# Reshaping a nanobody against a LysR family regulator

Our target was a LysR family transcriptional regulator from Hymenobacter.

Target sequence: MHISHLLRTDVSFRINGGLWVETTDAQRLIGVLRLDLLTHIQSLGSITKAAKQMGMSYKKAWELVSSLNALAARPLVMTTAGGRRGGGAEVTAEGQQLIQEFFTLQVRFEEFLRAEAARVL

Starting nanobody, numbered sequentially along the chain: QVQLQESGGGLVQAGGSLRLSCAKSGRASSLYVTGWFRQAPGKEREFVAAIIWNIGVTNYADSVKGRFTILRDKGMNTAYLQMNSLEPEDTAVYYCAASSRFSELLSPYGFWGQGTQVTVSS

Predicted starting complex, target first:
């Protein structure tokens, strides 16, 4: 343990951190929040329902979806007007691939943090 | 409060199969990611597999890819680990884990079961 002697013995510690993909000028593409939004849109078929489930406004959810699509080569989320249940949203095949790839990266990141905590704390 | 209970462990010969279950109870419907970890004697706990609960997207450790499958039954609020082509190196206590935070995929404050022993003999 490299730093455990510097810390209180009656407190539990962990290593924490954030992970996201962004452009070189710091425009965010995806992190945990946007991943969470995509998974709810895929599950619920609706940006409105996803926003309600996450406790965010529809306007905010729409802005996040628009920013994702603006950085993508092809839409990650497509909306449909009208239909049997009214308008809806679907995560495209490209969006599903982004979900899978970012989830894989996030799992690797969390494993790294756990391994380093065992070494350092 | 969330409780996780693993079952289905046991003794099996190399090349055999087992299916582990993880029943989630309490406020388990709010859990976002469910996964499996294992700990062999004298080793650190290691990641095995995880699933995003609402959409079924999975991830696997390289050592089990192609042999193990994580499954979920949302109605029964239960996760499974189907383990095929078992090897002696798969011998470990297997733990079910889940994240309690709505917006987090993996959480260091996650919930853990008590573990179930899997022993693979030659």
């Amino acid at each position: 343990m490299h730093i455990s002697h510097l810390l209180r013995t009656d407190v539990s510690f962990r290593i924490n951190g954030g992970l996201w993909v962004e452009t070189t000028d710091a425009q965010r593409l995806i992190g945990v929040l946007r991943l969470d939004l995509l998974t709810h849109i895929q599950s619920l078929g609706s940006i409105t329902k996803a926003a309600k489930q996450m406790g965010m406004s529809y306007k905010k959810a729409w802005e996040l979806v628009s920013s994702l699509n603006a950085l993508a080569a092809r839409p990650l989320v497509m909306t449909t007007a009208g239909g049997r249940r009214g308008g809806g949203a679907e995560v495209t095949a490209e969006g599903q691939q982004l979900i899978q790839e970012f989830f894989t990266l996030q799992v690797r990141f969390e494993e790294f943090l756990r391994a380093e905590a065992a070494r350092v704390l | 409060q969330v409780q996780l209970q693993e079952s289905g462990g046991g003794l099996v010969q190399a090349g055999g199969s087992l299916r582990l279950s993880c029943a989630k109870s309490g406020r388990a419907s709010s859990l976002y990611v469910t996964g499996w970890f294992r700990q062999a004697p004298g080793k650190e706990r290691e990641f095995v597999a995880a699933i995003i609960w609402n959409i079924g997207v999975t991830n696997y450790a390289d050592s089990v890819k192609g042999r193990f499958t994580i499954l979920r039954d949302k109605g029964m609020n239960t996760a499974y680990l189907q383990m095929n082509s078992l090897e002696p190196e798969d011998t470990a206590v297997y733990y079910c884990a889940a994240s309690s935070r709505f917006s987090e995929l993996l959480s260091p404050y996650g919930f853990w079961g008590q573990g179930t022993q899997v022993t693979v003999s030659s």

All structures and binding effects here were computed, and none was tested experimentally.

## 1. Val57Ile/Thr58Trp/Phe102Met

Let's begin with Val57Ile/Thr58Trp/Phe102Met. In the nanobody's CDR2, Val57 rested against target Gln100 and Phe103, and the Thr58 backbone hydrogen-bonded to that glutamine. In CDR3, Phe102 grazed target Asp36.

This variant was predicted to bind far worse, so the starting design remained our reference. Met102 reached target Leu35 and Phe103, but the backbone bond disappeared, perhaps because tryptophan shifted CDR2.

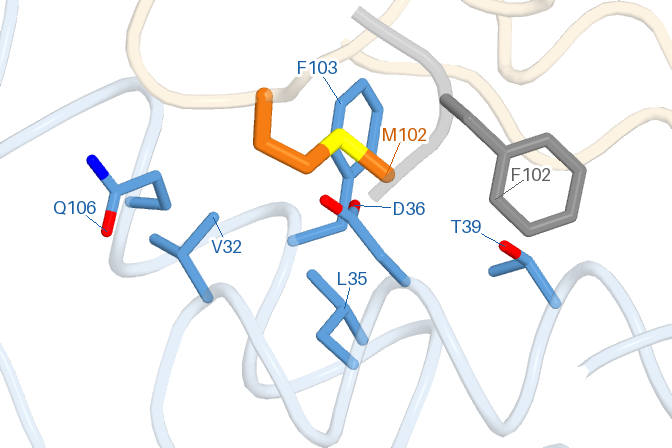
Phe102Met, old side chain gray and new orange, with target residues including Leu35, Asp36 and Phe103 in blue. The close-ups each come from a single predicted structure, whose polar contacts are dashed; some don't hold up in repeat predictions, and the text doesn't count them.

## 2. Ile55Leu/Asn59Arg/Phe102Ile

Binder Ile55 sat among target Thr39, Gln42, Ser43 and Ile99, while binder Asn59 touched target Phe103 and Val107 and hydrogen-bonded to Thr104.

Modeling suggested that, upon Ile55Leu/Asn59Arg/Phe102Ile, the binder lost much of its affinity. No reliable pose emerged, so contacts could not tell us why.

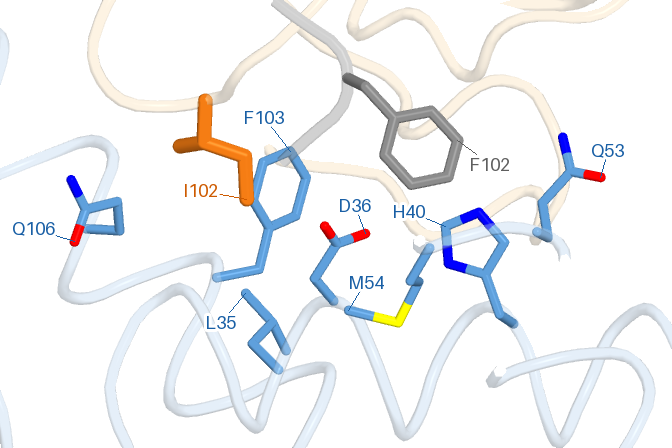
Phe102Ile, overlaid on the reference pose near target Leu35, Asp36 and Phe103.

## 3. Leu105Tyr/Tyr109Pro

In CDR3, Leu105 had no stable partner, and Tyr109 lay against target Arg14.

Leu105Tyr/Tyr109Pro appeared to have little effect on predicted binding and was not kept. Tyr105 met target Glu110, while Pro109 only brushed the arginine, so gain and loss may have cancelled.

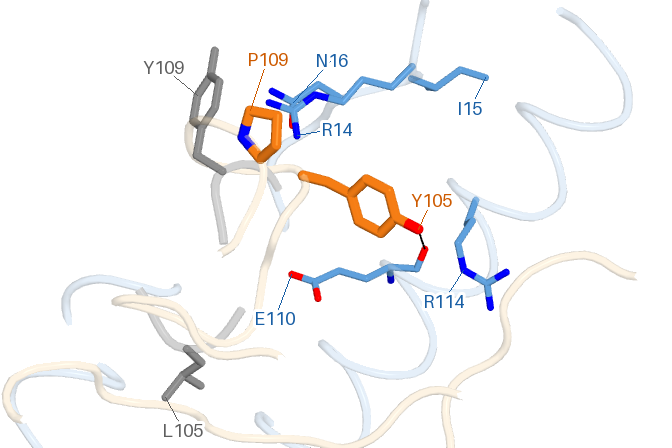
Leu105Tyr/Tyr109Pro, with target Arg14, Glu110 and Arg114.

## 4. Phe102Leu/Pro108Ala

Staying in CDR3, Phe102Leu/Pro108Ala replaced the ring near target Asp36 and the proline against target Arg14.

The variant was expected to bind far worse, and it could not be placed with confidence. Every replacement of binder Phe102 had accompanied a large loss, hinting that the ring mattered, though it never changed alone.

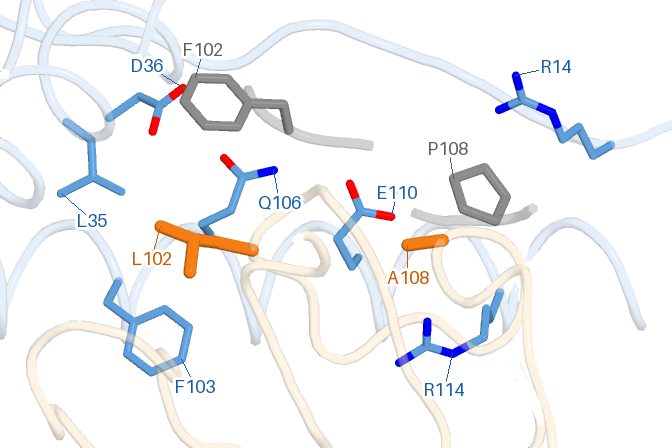
Phe102Leu/Pro108Ala, overlaid on the reference pose near target Arg14, Leu35 and Asp36.

## 5. Val33Trp/Asn54Pro/Leu106Val

These mutations spanned all three binding loops. Binder Val33, Asn54 and Leu106 touched target Phe103, Ser43 and Glu110, respectively.

Modeling suggested that the binder lost affinity. Trp33 and Pro54 kept those partners, but the shorter Val106 hardly reached its glutamate, and binder Tyr32 stopped packing against target Asp36. A looser fit was one plausible cause.

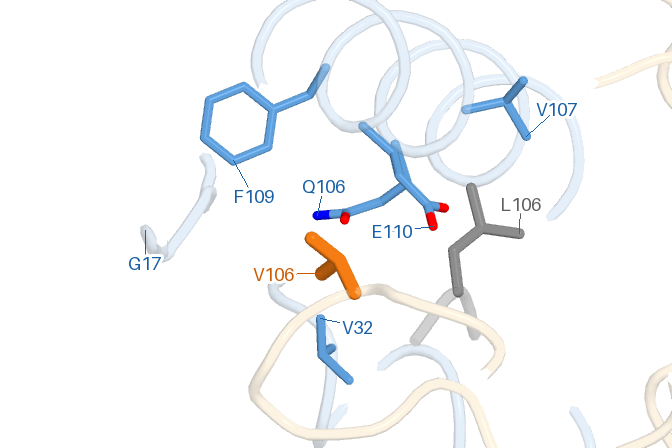
Leu106Val, with target Gln106, Val107 and Glu110.

## 6. Tyr32Lys/Glu104Val

In CDR1, Tyr32 hydrogen-bonded to target Asp36 and Thr39 and leaned on His40. In CDR3, Glu104 made no lasting contact.

Tyr32Lys/Glu104Val appeared to improve predicted binding, and this variant became the reference. Lys32 formed a salt bridge with target Asp36, Val104 grazed target Glu110, and binder Leu105 gained a backbone hydrogen bond with that glutamate. Pairing opposite charges probably helped, as might removing an acid near another acid, but we could not separate the two.

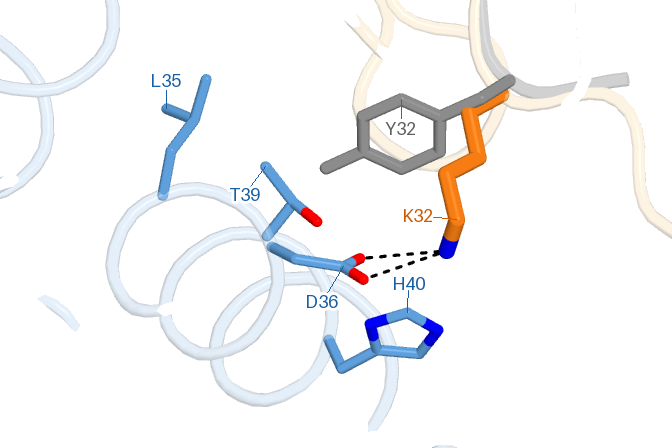
Tyr32Lys, with target Asp36, Thr39 and His40.

## 7. Lys32Met/Ile55Leu

Lys32Met/Ile55Leu removed the charge facing target Asp36 and moved a side-chain branch beside target Thr39 and Ile99.

This variant was predicted to bind far worse and had no dependable pose. Methionine cannot form a salt bridge, but Ile55Leu had also featured in variant 2, so either mutation could have been responsible.

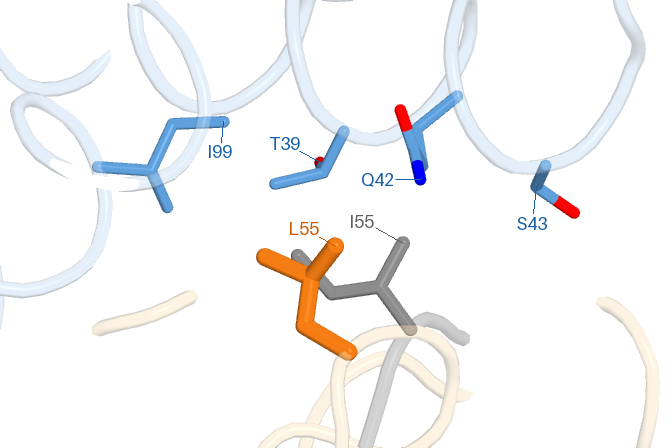
Ile55Leu, with target Thr39, Gln42, Ser43 and Ile99.

## 8. Val33Tyr/Asn54Leu

In the reference, binder Val33 touched target Phe103, while binder Asn54 hydrogen-bonded to target Thr39, including its backbone, and contacted Ser43.

Modeling suggested a large loss of affinity upon Val33Tyr/Asn54Leu. Tyr33 still met the phenylalanine, while Leu54 lay against target His40 without those bonds. Binder Phe102 traded target Leu35 and Asp36 for Phe103 and Val107, possibly displaced by the tyrosine.

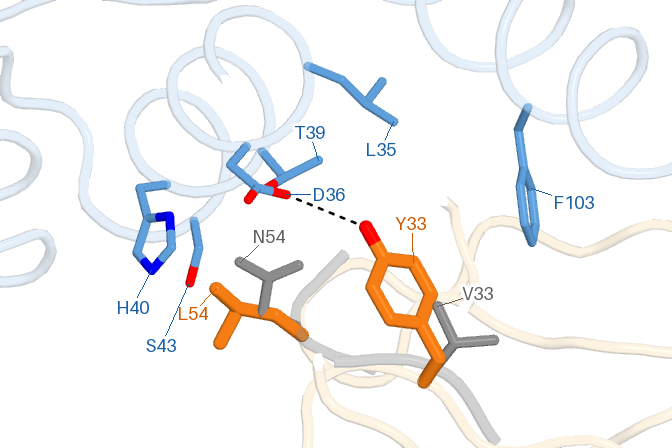
Val33Tyr/Asn54Leu, with target Thr39, His40 and Phe103.

## 9. Lys32Tyr/Val33Ala/Tyr109Phe

Here the mutations replaced the lysine paired with target Asp36, the valine against target Phe103, and a CDR3 tyrosine that no longer had a steady partner.

Together they appeared to impair predicted binding severely. Tyr32 touched target Asp36 and His40 without a salt bridge, and neither Ala33 nor Phe109 held a contact. Losing both charge and packing from CDR1 was the likely cost.

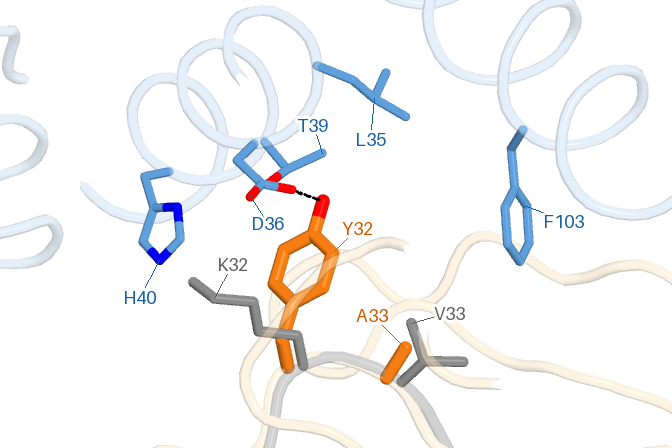
Lys32Tyr/Val33Ala, with target Asp36, His40 and Phe103.

## 10. Val57Tyr/Ser107Tyr

What about larger side chains? Binder Val57 rested on target Gln100, and binder Ser107 skimmed target Arg14.

The Val57Tyr/Ser107Tyr variant was computed to bind far worse. Tyr57 hydrogen-bonded to the backbone of target Gln96, and Tyr107 to target Asn16. However, packing was lost at target Asp36, Phe103 and Val107, suggesting that the rings fitted at the expense of existing contacts.

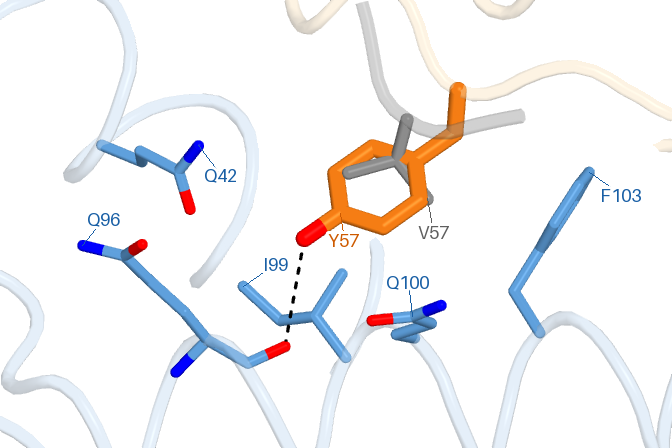
Val57Tyr, with target Gln96, Ile99 and Gln100.

## 11. Leu106Ile/Pro108Ala

Back in CDR3, Leu106 contacted target Glu110, and Pro108 contacted target Arg14.

Modeling suggested that, upon Leu106Ile/Pro108Ala, the binder roughly retained its affinity, and the reference stood. Both positions lost their contacts, while binder Ser107 gained a hydrogen bond to the arginine, perhaps compensating. Tolerance of Pro108Ala here pointed toward Phe102Leu as the problem in variant 4.

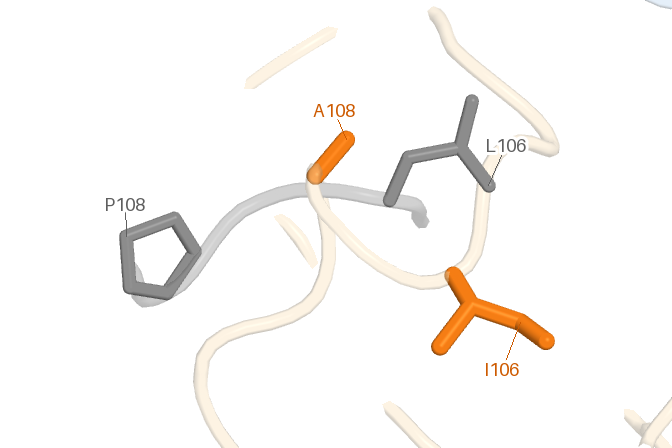
Leu106Ile/Pro108Ala, with no target residue close enough to draw.

## 12. Ile55Tyr/Val57Tyr/Val104Lys

Binder Ile55 and Val57 lay against the target helices carrying Thr39 and Gln100, and binder Val104 just reached target Glu110.

Ile55Tyr/Val57Tyr/Val104Lys appeared to weaken predicted binding greatly. Two tyrosines may have crowded CDR2, but without a trustworthy pose that remained a guess.

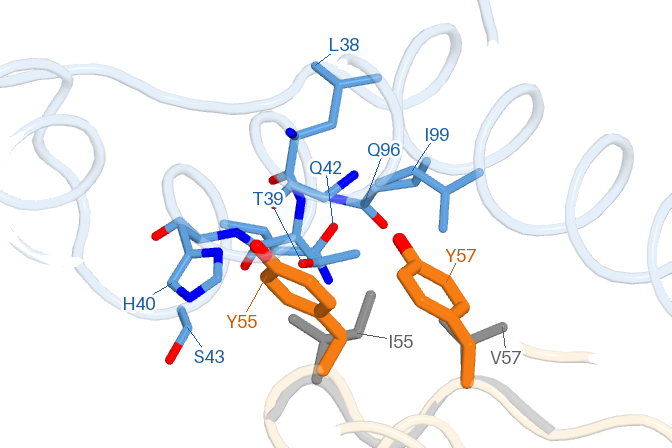
Ile55Tyr/Val57Tyr, overlaid on the reference pose near target Thr39, Gln42 and Ile99.

## 13. Ala50Leu/Asn54Leu/Leu106Ala

Before these mutations, binder Ala50 touched target Phe103, Asn54 bonded to target Thr39, and Leu106 met target Glu110.

The variant was predicted to bind about equally and was not adopted. Leu54 settled against target His40 and Ser43, while Leu50 and Ala106 made only glancing contacts. The asparagine's bonds thus seemed replaceable, making Val33Tyr the stronger suspect in variant 8.

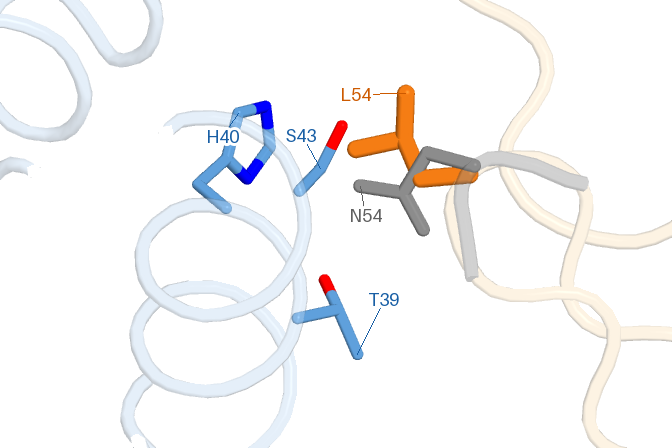
Asn54Leu, with target Thr39, His40 and Ser43.

## 14. Asn54Gly/Ile55Ala

Asn54Gly/Ile55Ala trimmed two CDR2 neighbors that together covered target Thr39, Gln42, Ser43 and Ile99.

Modeling suggested that affinity fell sharply. Both small residues barely reached the target, and binder Val33, Phe47 and Ala50 lost packing at target Phe103 or Val107. The isoleucine's bulk may have seated the loop, although glycine could also have loosened it.

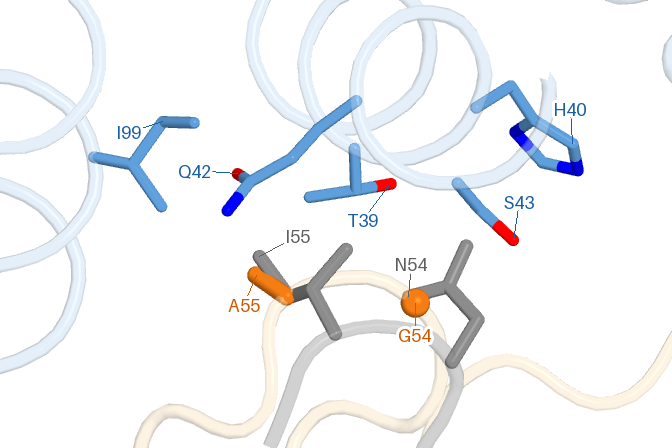
Asn54Gly/Ile55Ala, with target Thr39, Gln42, Ser43 and Ile99.

## 15. Val57Thr/Ser100Tyr/Pro108Ala

Binder Val57 and Pro108 touched target Gln100 and Arg14, respectively, while binder Ser100 had no regular partner.

Val57Thr/Ser100Tyr/Pro108Ala appeared to leave predicted binding about the same, and the reference stayed. Thr57 kept the glutamine contact, probably because threonine resembles valine in shape. Tyr100 found no partner, and Ala108 brushed the arginine.

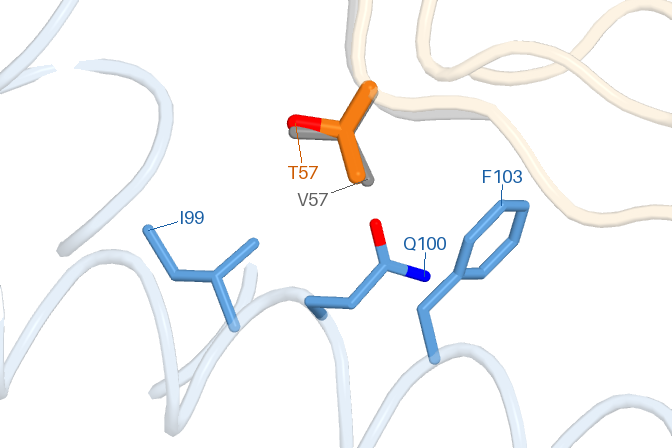
Val57Thr, with target Ile99, Gln100 and Phe103.

## 16. Val33Leu/Ser103Lys/Ser107Glu

Binder Val33 lay against target Phe103. In CDR3, Ser103 grazed target Gln106 and Glu110, and Ser107 grazed target Arg14.

The Val33Leu/Ser103Lys/Ser107Glu variant was predicted to bind better and became the reference. Leu33 kept the phenylalanine contact. Lys103 lay along target Glu110 and hydrogen-bonded to target Asn16 and the Gly17 backbone, while Glu107 bonded to the same asparagine. Reaching this target loop with longer polar side chains plausibly outweighed contacts lost by binder Phe47, Ala50 and Asn59, though no mutation was isolated.

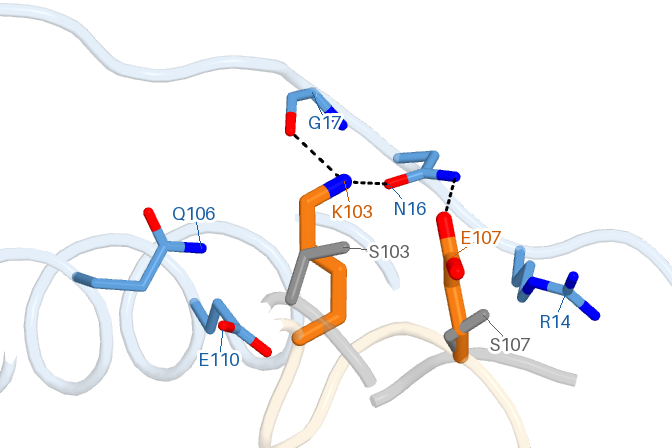
Ser103Lys/Ser107Glu, with target Asn16, Gly17 and Glu110.

## 17. Leu33Phe/Thr58Pro/Leu105Met

Binder Leu33 touched target Phe103, Thr58 made its backbone bond to target Gln100, and Leu105 nestled against target Glu110, Glu111 and Arg114.

Modeling suggested that these mutations cost much of the affinity. Phe33 kept its partner, but Met105 lost the arginine and Pro58 held no contact. Proline restricts the backbone and lacks an amide hydrogen, which may have explained the missing bond.

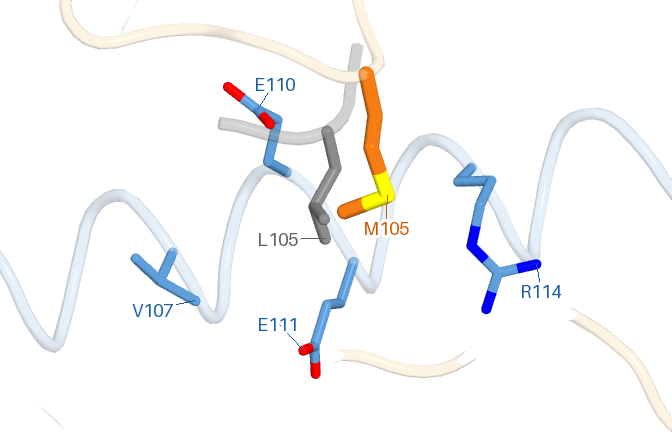
Leu105Met, with target Glu110, Glu111 and Arg114.

## 18. Ile52Met/Lys103Asn

Binder Ile52 rested on target Phe103, and binder Lys103 engaged target Asn16, Gly17 and Glu110.

Ile52Met/Lys103Asn appeared to impair predicted binding. Met52 added contacts with target Leu35 and Ile99, but Asn103 touched only target Val32, presumably being too short to keep the lysine's bonds. Binder Val104 also lost packing against target Phe103 and Val107.

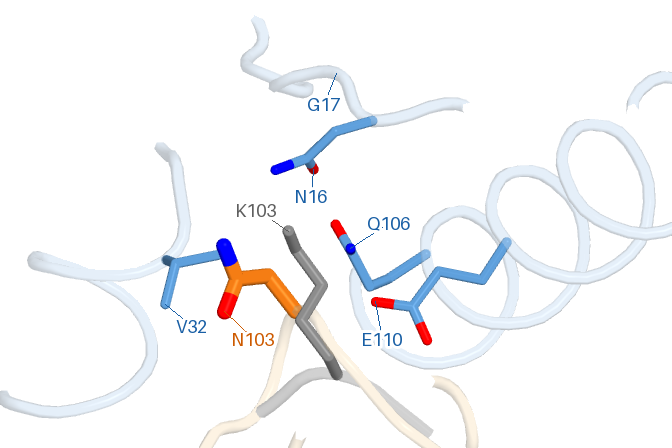
Lys103Asn, with target Asn16, Gly17, Val32 and Glu110.

## What this target wants from a binder

The best design carried Tyr32Lys/Val33Leu/Ser103Lys/Glu104Val/Ser107Glu, from variants 6 and 16. It had a confidently modeled interface and was predicted to bind far better than the start.

Final sequence: QVQLQESGGGLVQAGGSLRLSCAKSGRASSLKLTGWFRQAPGKEREFVAAIIWNIGVTNYADSVKGRFTILRDKGMNTAYLQMNSLEPEDTAVYYCAASSRFKVLLEPYGFWGQGTQVTVSS

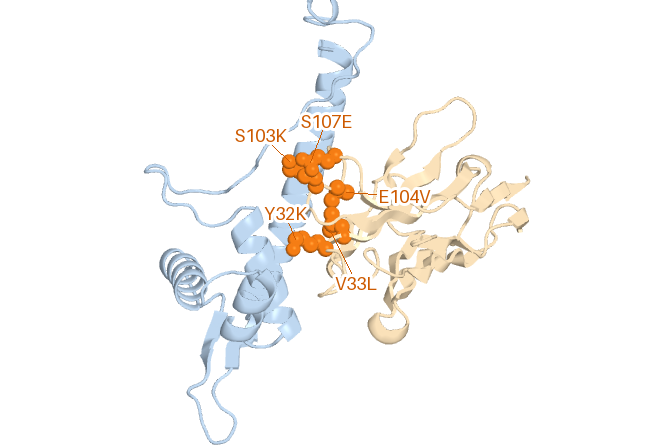
The final complex, target pale blue and binder pale orange, with mutated side chains as orange spheres.

So what should you take away? Mutations always came in groups, so these preferences are inferences. In CDR1, the predictions favored lysine at 32 facing target Asp36, and a medium aliphatic residue at 33 against target Phe103, which binder Ile52 and Asn59 also covered. In CDR2, they favored isoleucine at 55, a compact residue at 57, and a backbone bond from 58 to target Gln100.

In CDR3, they favored phenylalanine at 102 against target Val32, Leu35 and Asp36, valine over glutamate at 104, and long polar side chains at 103 and 107 reaching target Asn16. Binder Leu105 and Leu106 added packing and backbone bonds around target Glu110.

The predictions argued against aromatics or alanine at binder position 33, tyrosine at 57, and replacing Ile55, Thr58 or Phe102. They also gave little reason to chase a new contact at the cost of established ones.